The starting design was a 93-residue minibinder directed at ecotin from Enterobacterales. Every structure and binding effect described here, however plausible, was a computed prediction and not a measurement.

Target sequence: MEKMMNKVILSLVAAMSLSACAQAVDSLEKVAPYPKAKENQIRHVIELEQKENEGNYQVELIVGKEMMVDCNRQWFGAELDKKDLEGWGYDYYIVSDLNGPMSTMMGCLDNTKKPAFVQANMGQAAFIRYNSKLPIVVYAPKDVDVKYRVWSTSDEVKDSTKK

Starting binder sequence: QQRSEQQLQQEFQEEFERKFFQKLDEYYQQHPDGEDPSEEELQQYAQEILQELADKYPGYQNVDFSPSFMRFLARRYRRRRRRRRRRRRRRRQ

Folding the sequences together gives this model.
Amino acid sequence: MEKMMNKVILSLVAAMSLSACAQAVDSLEKVAPYPKAKENQIRHVIELEQKENEGNYQVELIVGKEMMVDCNRQWFGAELDKKDLEGWGYDYYIVSDLNGPMSTMMGCLDNTKKPAFVQANMGQAAFIRYNSKLPIVVYAPKDVDVKYRVWSTSDEVKDSTKK
Amino acid sequence: QQRSEQQLQQEFQEEFERKFFQKLDEYYQQHPDGEDPSEEELQQYAQEILQELADKYPGYQNVDFSPSFMRFLARRYRRRRRRRRRRRRRRRQ
């Protein structure tokens, strides 16, 4: 009995794995003719989960590199350009001109350095509407990592005070 | 009342950039047909702005600005100035 149940569990896991792999290898070209990455670029794709009332959410693009850092704050500059896919009206994004890092100059208690993800400060350009119907397509240099965070708001709307 | 270090760094950078662009506006008003500012002038602007922001951002009184970052801000400013000139030409036509 335990051997039969283990065979059934293994078969279900294998079938689920094959189905997940098929979904994971779906080509971006099935969505639209996004350009291929240039030689020194990587094309990053973010696929968002469907949510109720997606207008209550935003996506923050987070771009940077792993570095060894001391107690100081460090950050990069970078450009994030929003592009229009010609003939389709879909957006894609290009990260370019990574520069720095800048650093504060505090005296640290010791010379210890730790790995940290040092972000680029791209400002409001990094915030994108939450739309699970389209992938977020980001082109970045090979040595730059692309991450994201989802922001949400409550439905609560409050009055101002009249004075 | 406590801002995260990430939020504080972002606020500092936004205000620094705004003040830096104001100094570039003044520079180009006084040098309409001259060369772009030197790297030394850009670094001097950065130090002046750090002094202006020191009380508001005490953790950012001293910042090591890379030359590449200063050139990046100057390029961003020039791009913004070109867009303003194109919009003025279109409105006049």
């Amino acid at each position: 009995m335990e051997k039969m149940m283990n065979k059934v569990i293994l078969s279900l896991v294998a079938a689920m794995s094959l189905s997940a792999c098929a979904q994971a290898v779906d080509s971006l070209e099935k969505v639209a003719p996004y350009p291929k990455a240039k030689e020194n670029q990587i094309r990053h794709v973010i696929e968002l989960e469907q949510k109720e009332n997606e207008g209550n959410y935003q996506v923050e693009l987070i771009v940077g590199k792993e570095m060894m850092v001391d107690c100081n704050r460090q950050w990069f500059g970078a450009e994030l350009d929003k592009k229009d896919l010609e003939g389709w009206g879909y957006d894609y994004y290009i990260v370019s001109d990574l520069n720095g890092p800048m650093s504060t100059m505090m005296g640290c208690l010791d010379n210890t350095k730790k790995p940290a993800f040092v972000q680029a400060n791209m400002g409001q350009a990094a915030f994108i509407r939450y739309n699970s119907k389209l992938p977020i397509v980001v082109y970045a240099p090979k040595d730059v990592d692309v991450k994201y965070r989802v922001w949400s708001t409550s439905d609560e709307v409050k009055d101002s005070t009249k004075k | 009342q406590q801002r995260s270090e990430q939020q504080l760094q972002q606020e500092f950078q936004e205000e620094f950039e705004r003040k830096f662009f104001q100094k570039l506006d003044e520079y180009y008003q006084q040098h309409p047909d001259g060369e772009d500012p030197s790297e030394e002038e850009l670094q001097q602007y950065a130090q002046e702005i750090l002094q202006e922001l020191a009380d508001k951002y005490p953790g950012y009184q001293n910042v090591d600005f890379s030359p590449s970052f200063m050139r990046f801000l100057a390029r961003r400013y020039r791009r913004r100035r070109r867009r303003r000139r194109r919009r003025r030409r279109r409105r006049r036509q």

The binder lay across strands and loops of ecotin. Its first helix faced the target's Arg73, Trp75, Gln119 and Asn121. A binder loop, running from Tyr60 to Phe65, formed backbone hydrogen bonds with the target's Ser103 and Met105. The third helix set Phe69 and Phe72 against the surface around the target's Asn99 and extended arginines toward its Asp97 and Glu79. Each trial made replacements in the template, the best design up to that point, and was judged against it.

## Trial 1: positions 13 and 60

Gln13 to Ala was paired with Tyr60 to Leu. The glutamine had hydrogen-bonded to the target's Trp75 and touched Asn121, while the tyrosine lay against Trp75 and Thr104. The pair was flagged as probably binding far more loosely. No reliable pose emerged. Both replacements shrank side chains around the target's Trp75, a possible cause, though their effects could not be separated.

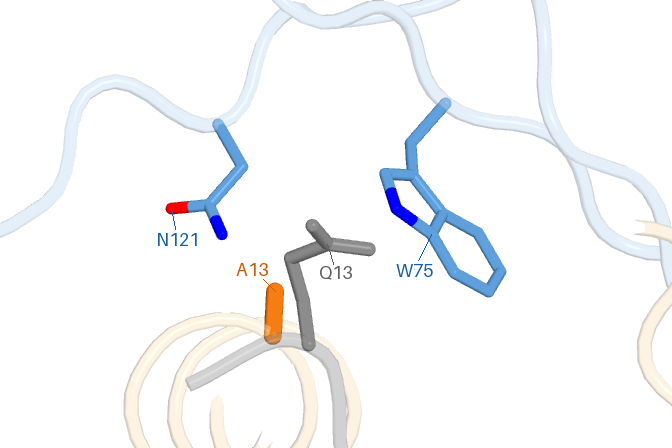
Gln13 to Ala near the target's Trp75 and Asn121, with the old side chain gray, the new one orange and target residues blue. Dashes in these pictures mark polar contacts in a single prediction; some don't hold up in repeat predictions, and the text doesn't count them.

## Trial 2: positions 12 and 72

Phe12 to Met came with Phe72 to Gly. The first ring had touched the target's Trp75, and the second covered Ala78, Glu79, Asp97 and Asn99. The model indicated a much weaker interface and could not place the binder with confidence. Glycine removes a side chain and tends to destabilize helices, making it the likelier culprit.

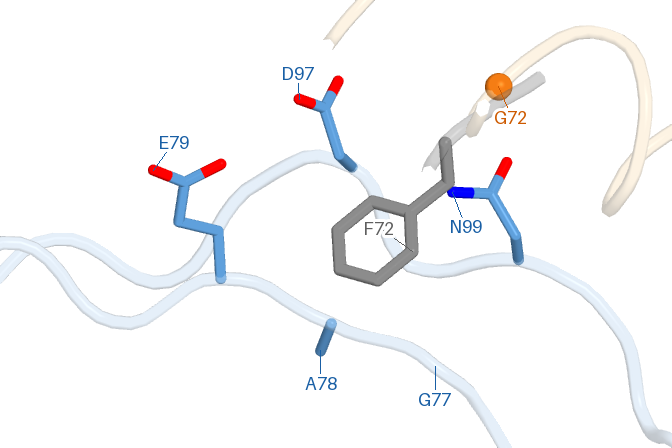
Phe72 to Gly beside the target's Gly77, Ala78, Glu79, Asp97 and Asn99.

## Trial 3: position 68

Ser68 to Asn replaced a hydroxyl that hydrogen-bonded to the backbone of the target's Gly100. The binder was expected to bind about equally well. Asn68 made no lasting contact with ecotin, suggesting that the original bond contributed little.

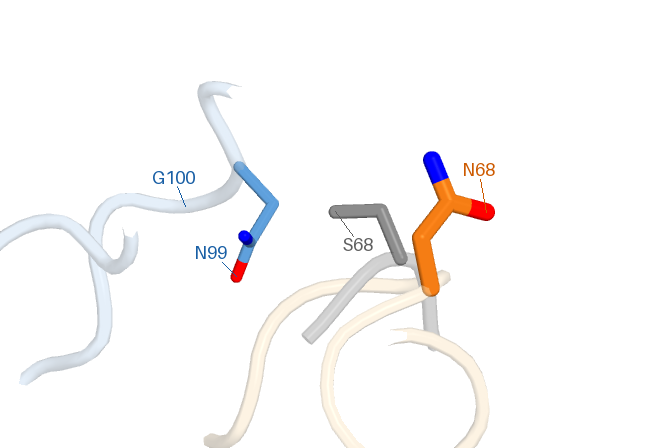
Ser68 to Asn near the target's Asn99 and Gly100.

## Trial 4: positions 66 and 69

Ser66 to Tyr accompanied Phe69 to Met. The serine had only grazed the target's Gly100, Pro101 and Met102, whereas the phenylalanine rested on Gly77, Asn99 and Met102. The predicted effect on binding was strongly unfavorable. With no dependable pose, either crowding by the tyrosine or loss of the flat ring at 69 could have been responsible.

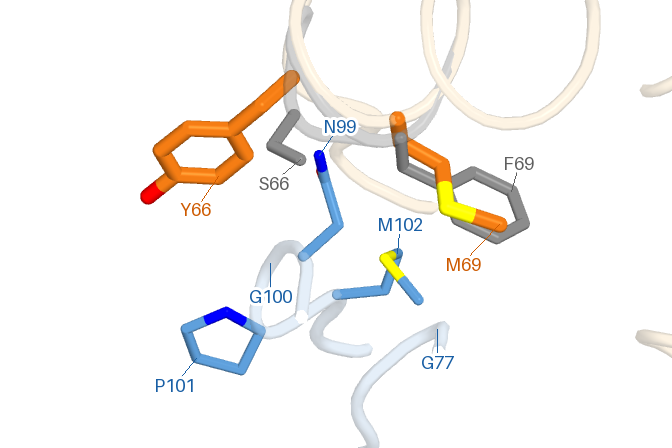
Ser66 to Tyr and Phe69 to Met by the target's Gly77, Asn99, Gly100, Pro101 and Met102.

## Trial 5: positions 6 and 68

Gln6 to Trp was combined with Ser68 to Asp. The old side chains had hydrogen-bonded to the target's Gln119 and Gly100 backbone, respectively. Predicted binding strength was higher than the template's, and both replacements were carried forward. Trp6 lay against the target's Gln119, while Asp68 kept the Gly100 bond and also touched Asn99. Added contact surface may have outweighed the lost salt bridge between the binder's Arg75 and the target's Asp97, but neither replacement was tested alone.

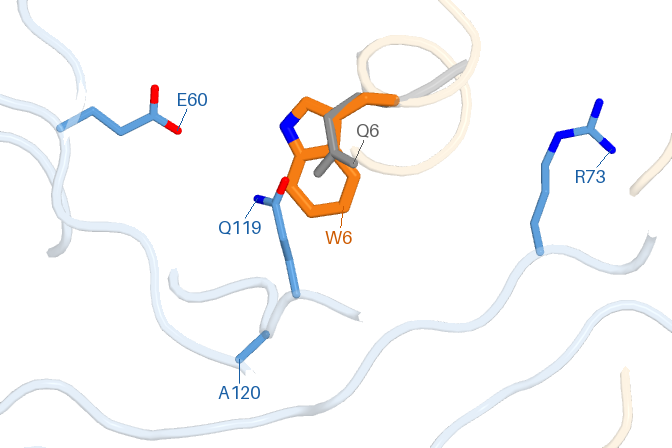
Gln6 to Trp among the target's Glu60, Arg73, Gln119 and Ala120.

## Trial 6: position 9

Gln9 to Leu changed a first-helix residue resting on the target's Trp75. With leucine, the modelled binder gripped ecotin better and became the template. Leu9 kept that contact, the binder's Trp6 reached the target's Ala120, and its Gln10 and Gln13 gained hydrogen bonds to Asn121. A nonpolar side chain probably suited the indole ring better than an amide, which pays a price for shedding water.

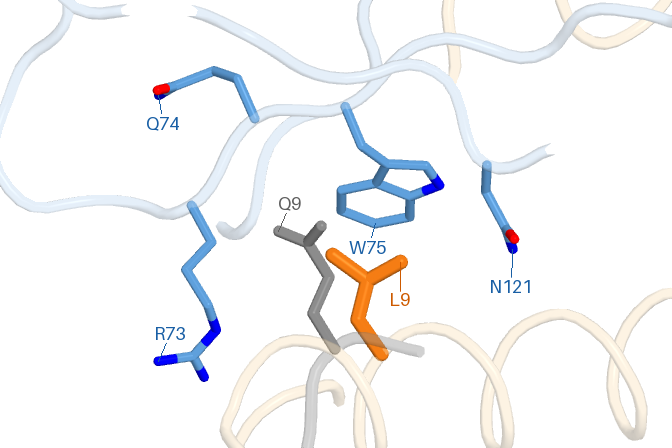
Gln9 to Leu beside the target's Arg73, Gln74, Trp75 and Asn121.

## Trial 7: position 9

Leu9 to Glu put a charge where leucine met the target's Trp75. This variant was marked as probably far looser than the template. Glu9 still touched Trp75 and formed a salt bridge with the target's Arg73, but the binder's Trp6 lost Ala120 and Asn121. The bridge apparently could not repay the cost of holding a carboxylate against an aromatic surface.

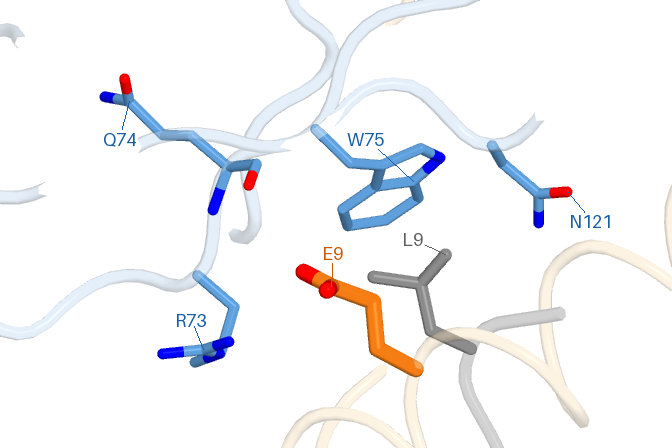
Leu9 to Glu beside the target's Arg73, Gln74, Trp75 and Asn121.

## Trial 8: positions 62 and 69

Asn62 to His was made with Phe69 to Tyr. The asparagine had bonded backbone to backbone with the target's Met105, and the phenylalanine touched Gly77 and Met102. According to the model, interface strength was essentially intact, so the template stayed. His62 kept the backbone bond, which needs no particular side chain. Tyr69 preserved the ring's contacts and added the target's Asn99, suggesting room for a hydroxyl.

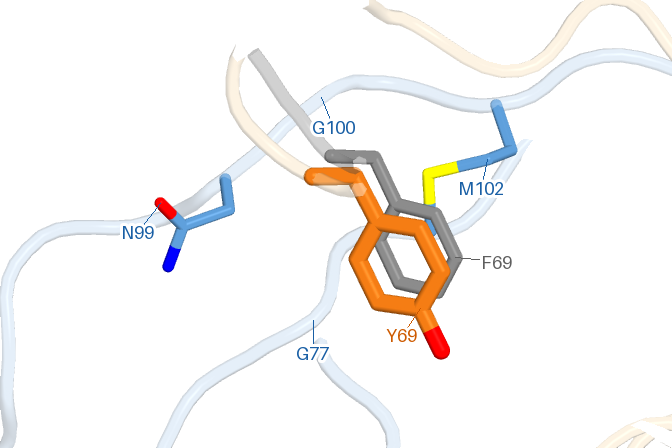
Phe69 to Tyr near the target's Gly77, Asn99, Gly100 and Met102.

## Trial 9: positions 6 and 66

Trp6 to Ser was paired with Ser66 to Leu. The tryptophan had spanned the target's Trp75, Gln119, Ala120 and Asn121, and the serine touched Gly100. The binder was expected to bind much worse. Leu66 retained its contact, but Ser6 merely brushed the target's Arg73, and the binder's Gln10 and Gln13 lost hydrogen bonds. Removing the large ring probably unseated the first helix, although Leu66 may have contributed.

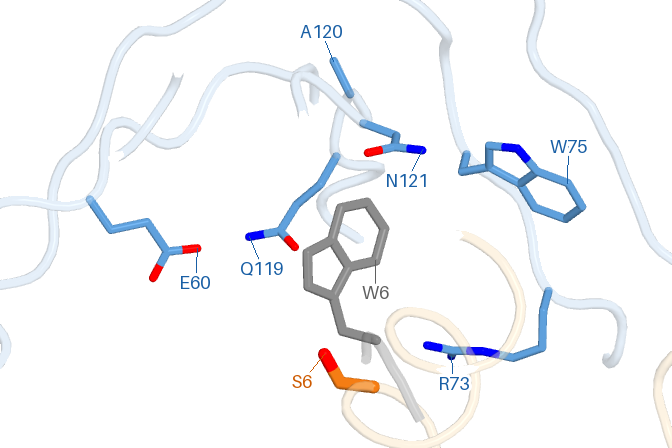
Trp6 to Ser among the target's Glu60, Arg73, Trp75, Gln119, Ala120 and Asn121.

## Trial 10: positions 13 and 72

Gln13 to Glu came with Phe72 to His. The glutamine had hydrogen-bonded to the target's Trp75 and Asn121, while the ring covered Gly77, Ala78, Glu79 and Asn99. The computed effect was roughly neutral, and neither replacement was kept. Glu13 preserved the hydrogen bonds. His72 covered less surface but bonded to the target's Glu79, perhaps offsetting the lost packing.

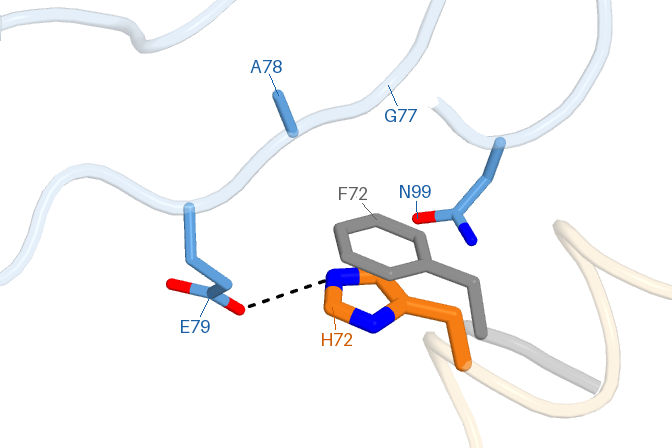
Phe72 to His beside the target's Gly77, Ala78, Glu79 and Asn99.

## Trial 11: positions 6 and 72

Trp6 to Leu and Phe72 to Glu replaced the rings lying against the target's Trp75 and Gln119 to Asn121, and against its Gly77 to Glu79 and Asn99, respectively. Modelled binding strength fell far below the template's. Leu6 scarcely reached the target's Arg73 and Gln119, and Glu72 sat close to the like charge of Asp97. Lost packing and repulsion were both plausible causes.

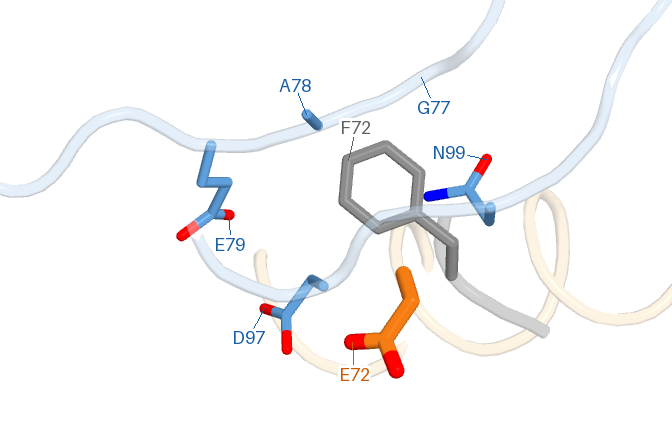
Phe72 to Glu beside the target's Gly77, Ala78, Glu79, Asp97 and Asn99.

## Trial 12: positions 10 and 65

Gln10 to Arg accompanied Phe65 to Tyr. The glutamine had hydrogen-bonded to the target's Asn121, and the phenylalanine leaned on Met102. With these replacements, the predicted grip was worse. Tyr65 stayed on Met102, while Arg10 reached the target's Glu60, forming a salt bridge, and Phe127. Both Arg10 and the binder's Gln13 were left without bonds to Asn121, which may have cost more than the bridge supplied.

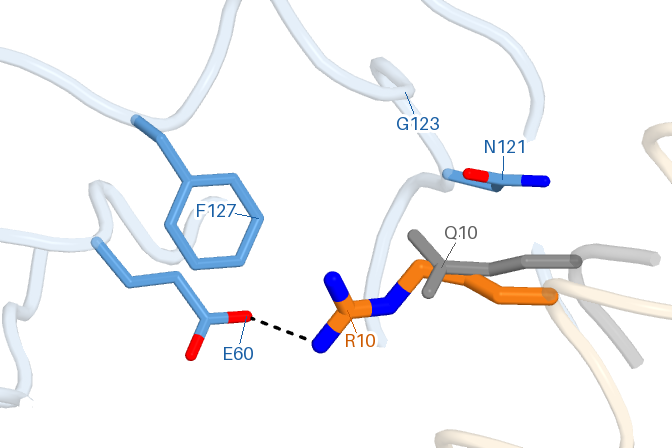
Gln10 to Arg near the target's Glu60, Asn121, Gly123 and Phe127.

## Trial 13: positions 12 and 63

Phe12 to Leu and Val63 to Glu altered residues that both touched the target's Trp75. The variant was flagged as likely to be much looser. It yielded no trustworthy pose. Charge beside the indole may have been the problem, as with the binder's Glu9, but the loss of the ring at 12 could not be excluded.

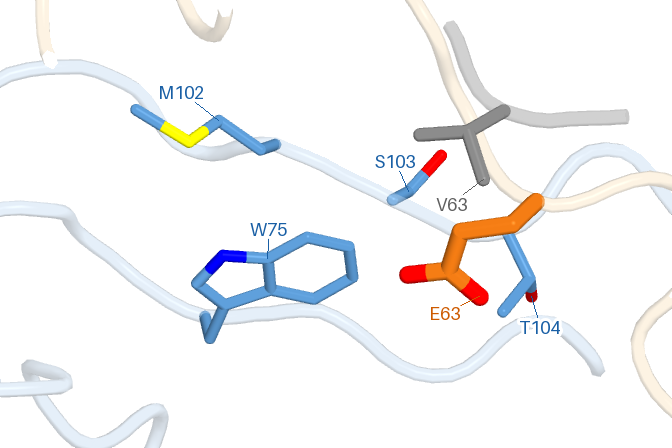
Val63 to Glu near the target's Trp75, Met102, Ser103 and Thr104.

## Trial 14: positions 13 and 64

Gln13 to Met was combined with Asp64 to Tyr. The glutamine had hydrogen-bonded to the target's Trp75 and Asn121; the aspartate shared a backbone bond with Ser103 and touched Met105. The model reported a stronger interface, and this pair entered the template. Met13 traded hydrogen bonds for packing against Trp75, Tyr64 kept the aspartate's contacts, and the binder's Arg75 regained its bridge to the target's Asp97. Less polar side chains plausibly suited the target's tryptophan and methionine, though the credit could not be divided.

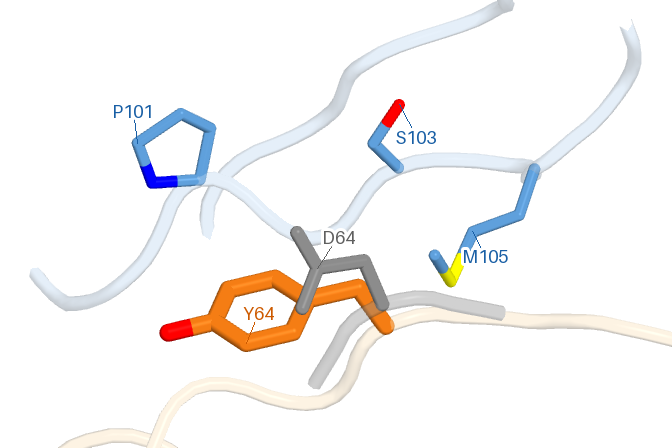
Asp64 to Tyr beside the target's Pro101, Ser103 and Met105.

## Trial 15: position 60

Tyr60 to Glu replaced the loop's ring resting on the target's Trp75 and Thr104. The resulting binder was predicted to bind far worse. Glu60 of the binder gave up those contacts for a salt bridge with the target's Arg73. As at position 9, that charge pair seemed a poor substitute for nonpolar contact with Trp75.

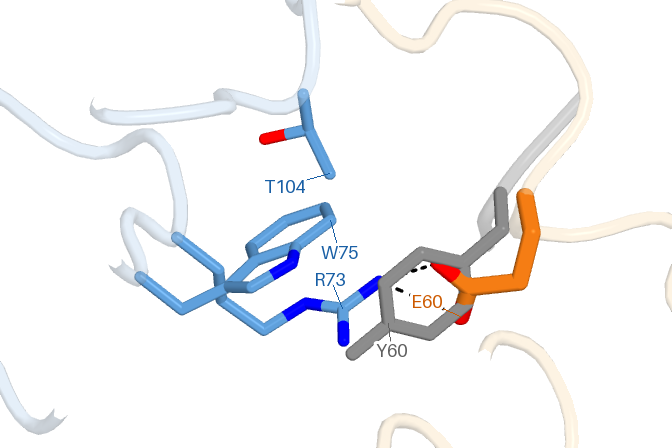
Tyr60 to Glu near the target's Arg73, Trp75 and Thr104.

## Trial 16: positions 63 and 76

Val63 to Lys came with Arg76 to Leu. The valine had touched the target's Trp75, and the arginine formed a salt bridge with Glu79. The computed effect was highly unfavorable for binding, and no pose was convincing. Charges of either sign at 63 had now accompanied large losses, hinting at a need for a nonpolar residue, although both trials included another replacement.

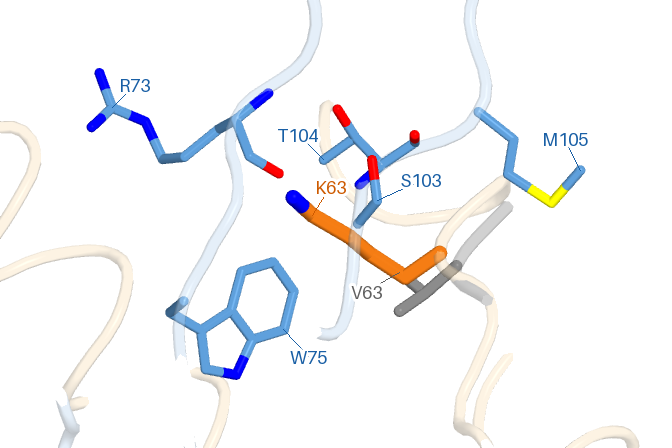
Val63 to Lys, laid onto the earlier design's pose, near the target's Arg73, Trp75, Ser103, Thr104 and Met105.

## Trial 17: positions 9 and 76

Leu9 to Phe was paired with Arg76 to Asn. The leucine had lain against the target's Arg73 and Trp75, while the arginine bridged to Glu79. Predicted binding strength was much lower than the template's. Phe9 touched Trp75 and Asn121, the binder's Trp6 lost the target's Ala120, and its Gln10 lost the Asn121 bond. Asn76 hardly reached Glu79. The larger ring may have displaced its neighbors, though the missing bridge could also have mattered.

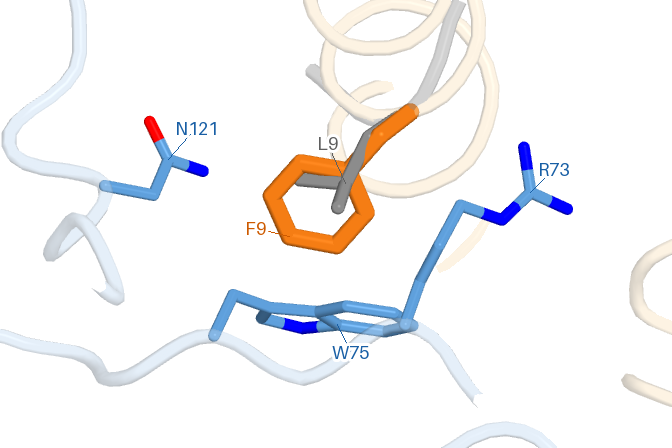
Leu9 to Phe beside the target's Arg73, Trp75 and Asn121.

## Trial 18: positions 5 and 76

Glu5 to Asp and Arg76 to Gln changed residues that formed salt bridges with the target's Arg73 and Glu79, respectively. The modelled grip was about the same, and the template was retained. Asp5 kept its bridge, whereas Gln76 only skimmed Glu79. The bridge from 76 thus looked dispensable, pointing toward Lys63 and Phe9 as the main causes of the preceding two losses.

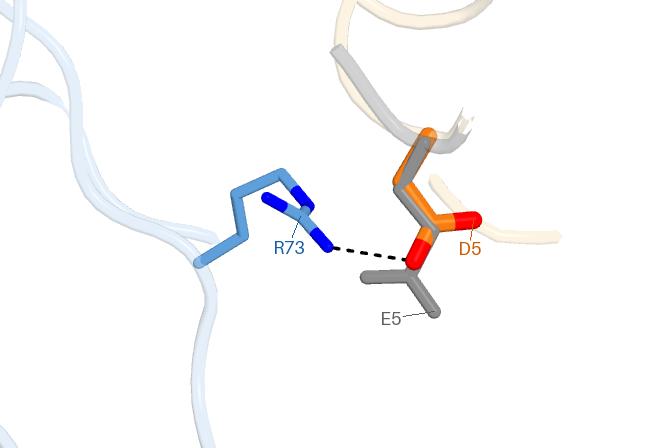
Glu5 to Asp beside the target's Arg73.

## The resulting design

The best design came from trial 14 and carried Gln6 to Trp, Gln9 to Leu, Gln13 to Met, Asp64 to Tyr and Ser68 to Asp. It was predicted to bind far better than the start, with a confidently modelled interface.

Final binder sequence: QQRSEWQLLQEFMEEFERKFFQKLDEYYQQHPDGEDPSEEELQQYAQEILQELADKYPGYQNVYFSPDFMRFLARRYRRRRRRRRRRRRRRRQ

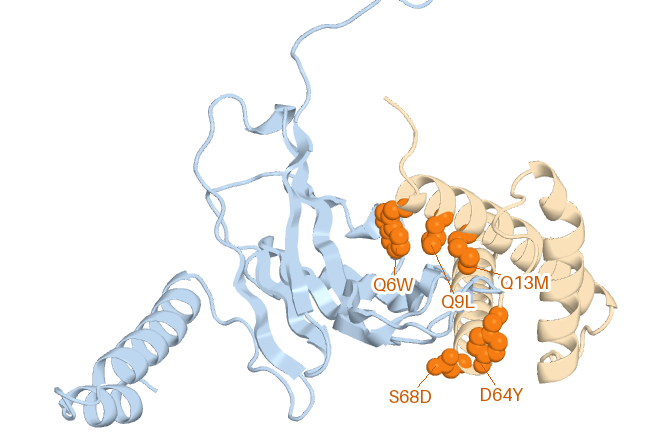
The whole final complex, with the target pale blue, the binder pale orange and side chains that differ from the start as orange spheres.

The predictions favored, above all, nonpolar side chains around ecotin's Trp75. Leucine at binder position 9 and tyrosine at 60 had the clearest support, from single replacements. Paired trials supported a large ring at 6, extending to the target's Gln119, Ala120 and Asn121, and were consistent with valine at 63, methionine at 13 and glutamine at 10 bonding to Asn121.

In the binder's loop, the favored designs kept backbone bonds from 62 and 64 to the target's Met105 and Ser103 while allowing varied side chains. On the third helix they kept rings: phenylalanine or tyrosine at 69, and phenylalanine or histidine at 72. Position 68 and the salt bridge from 76 appeared more forgiving.

The predictions argued against trading contact with the target's Trp75 for a salt bridge to its Arg73. Less certainly, they disfavored a smaller residue at binder position 6, phenylalanine at 9, charge at 63, and glycine or an acid at 72, next to the target's Asp97.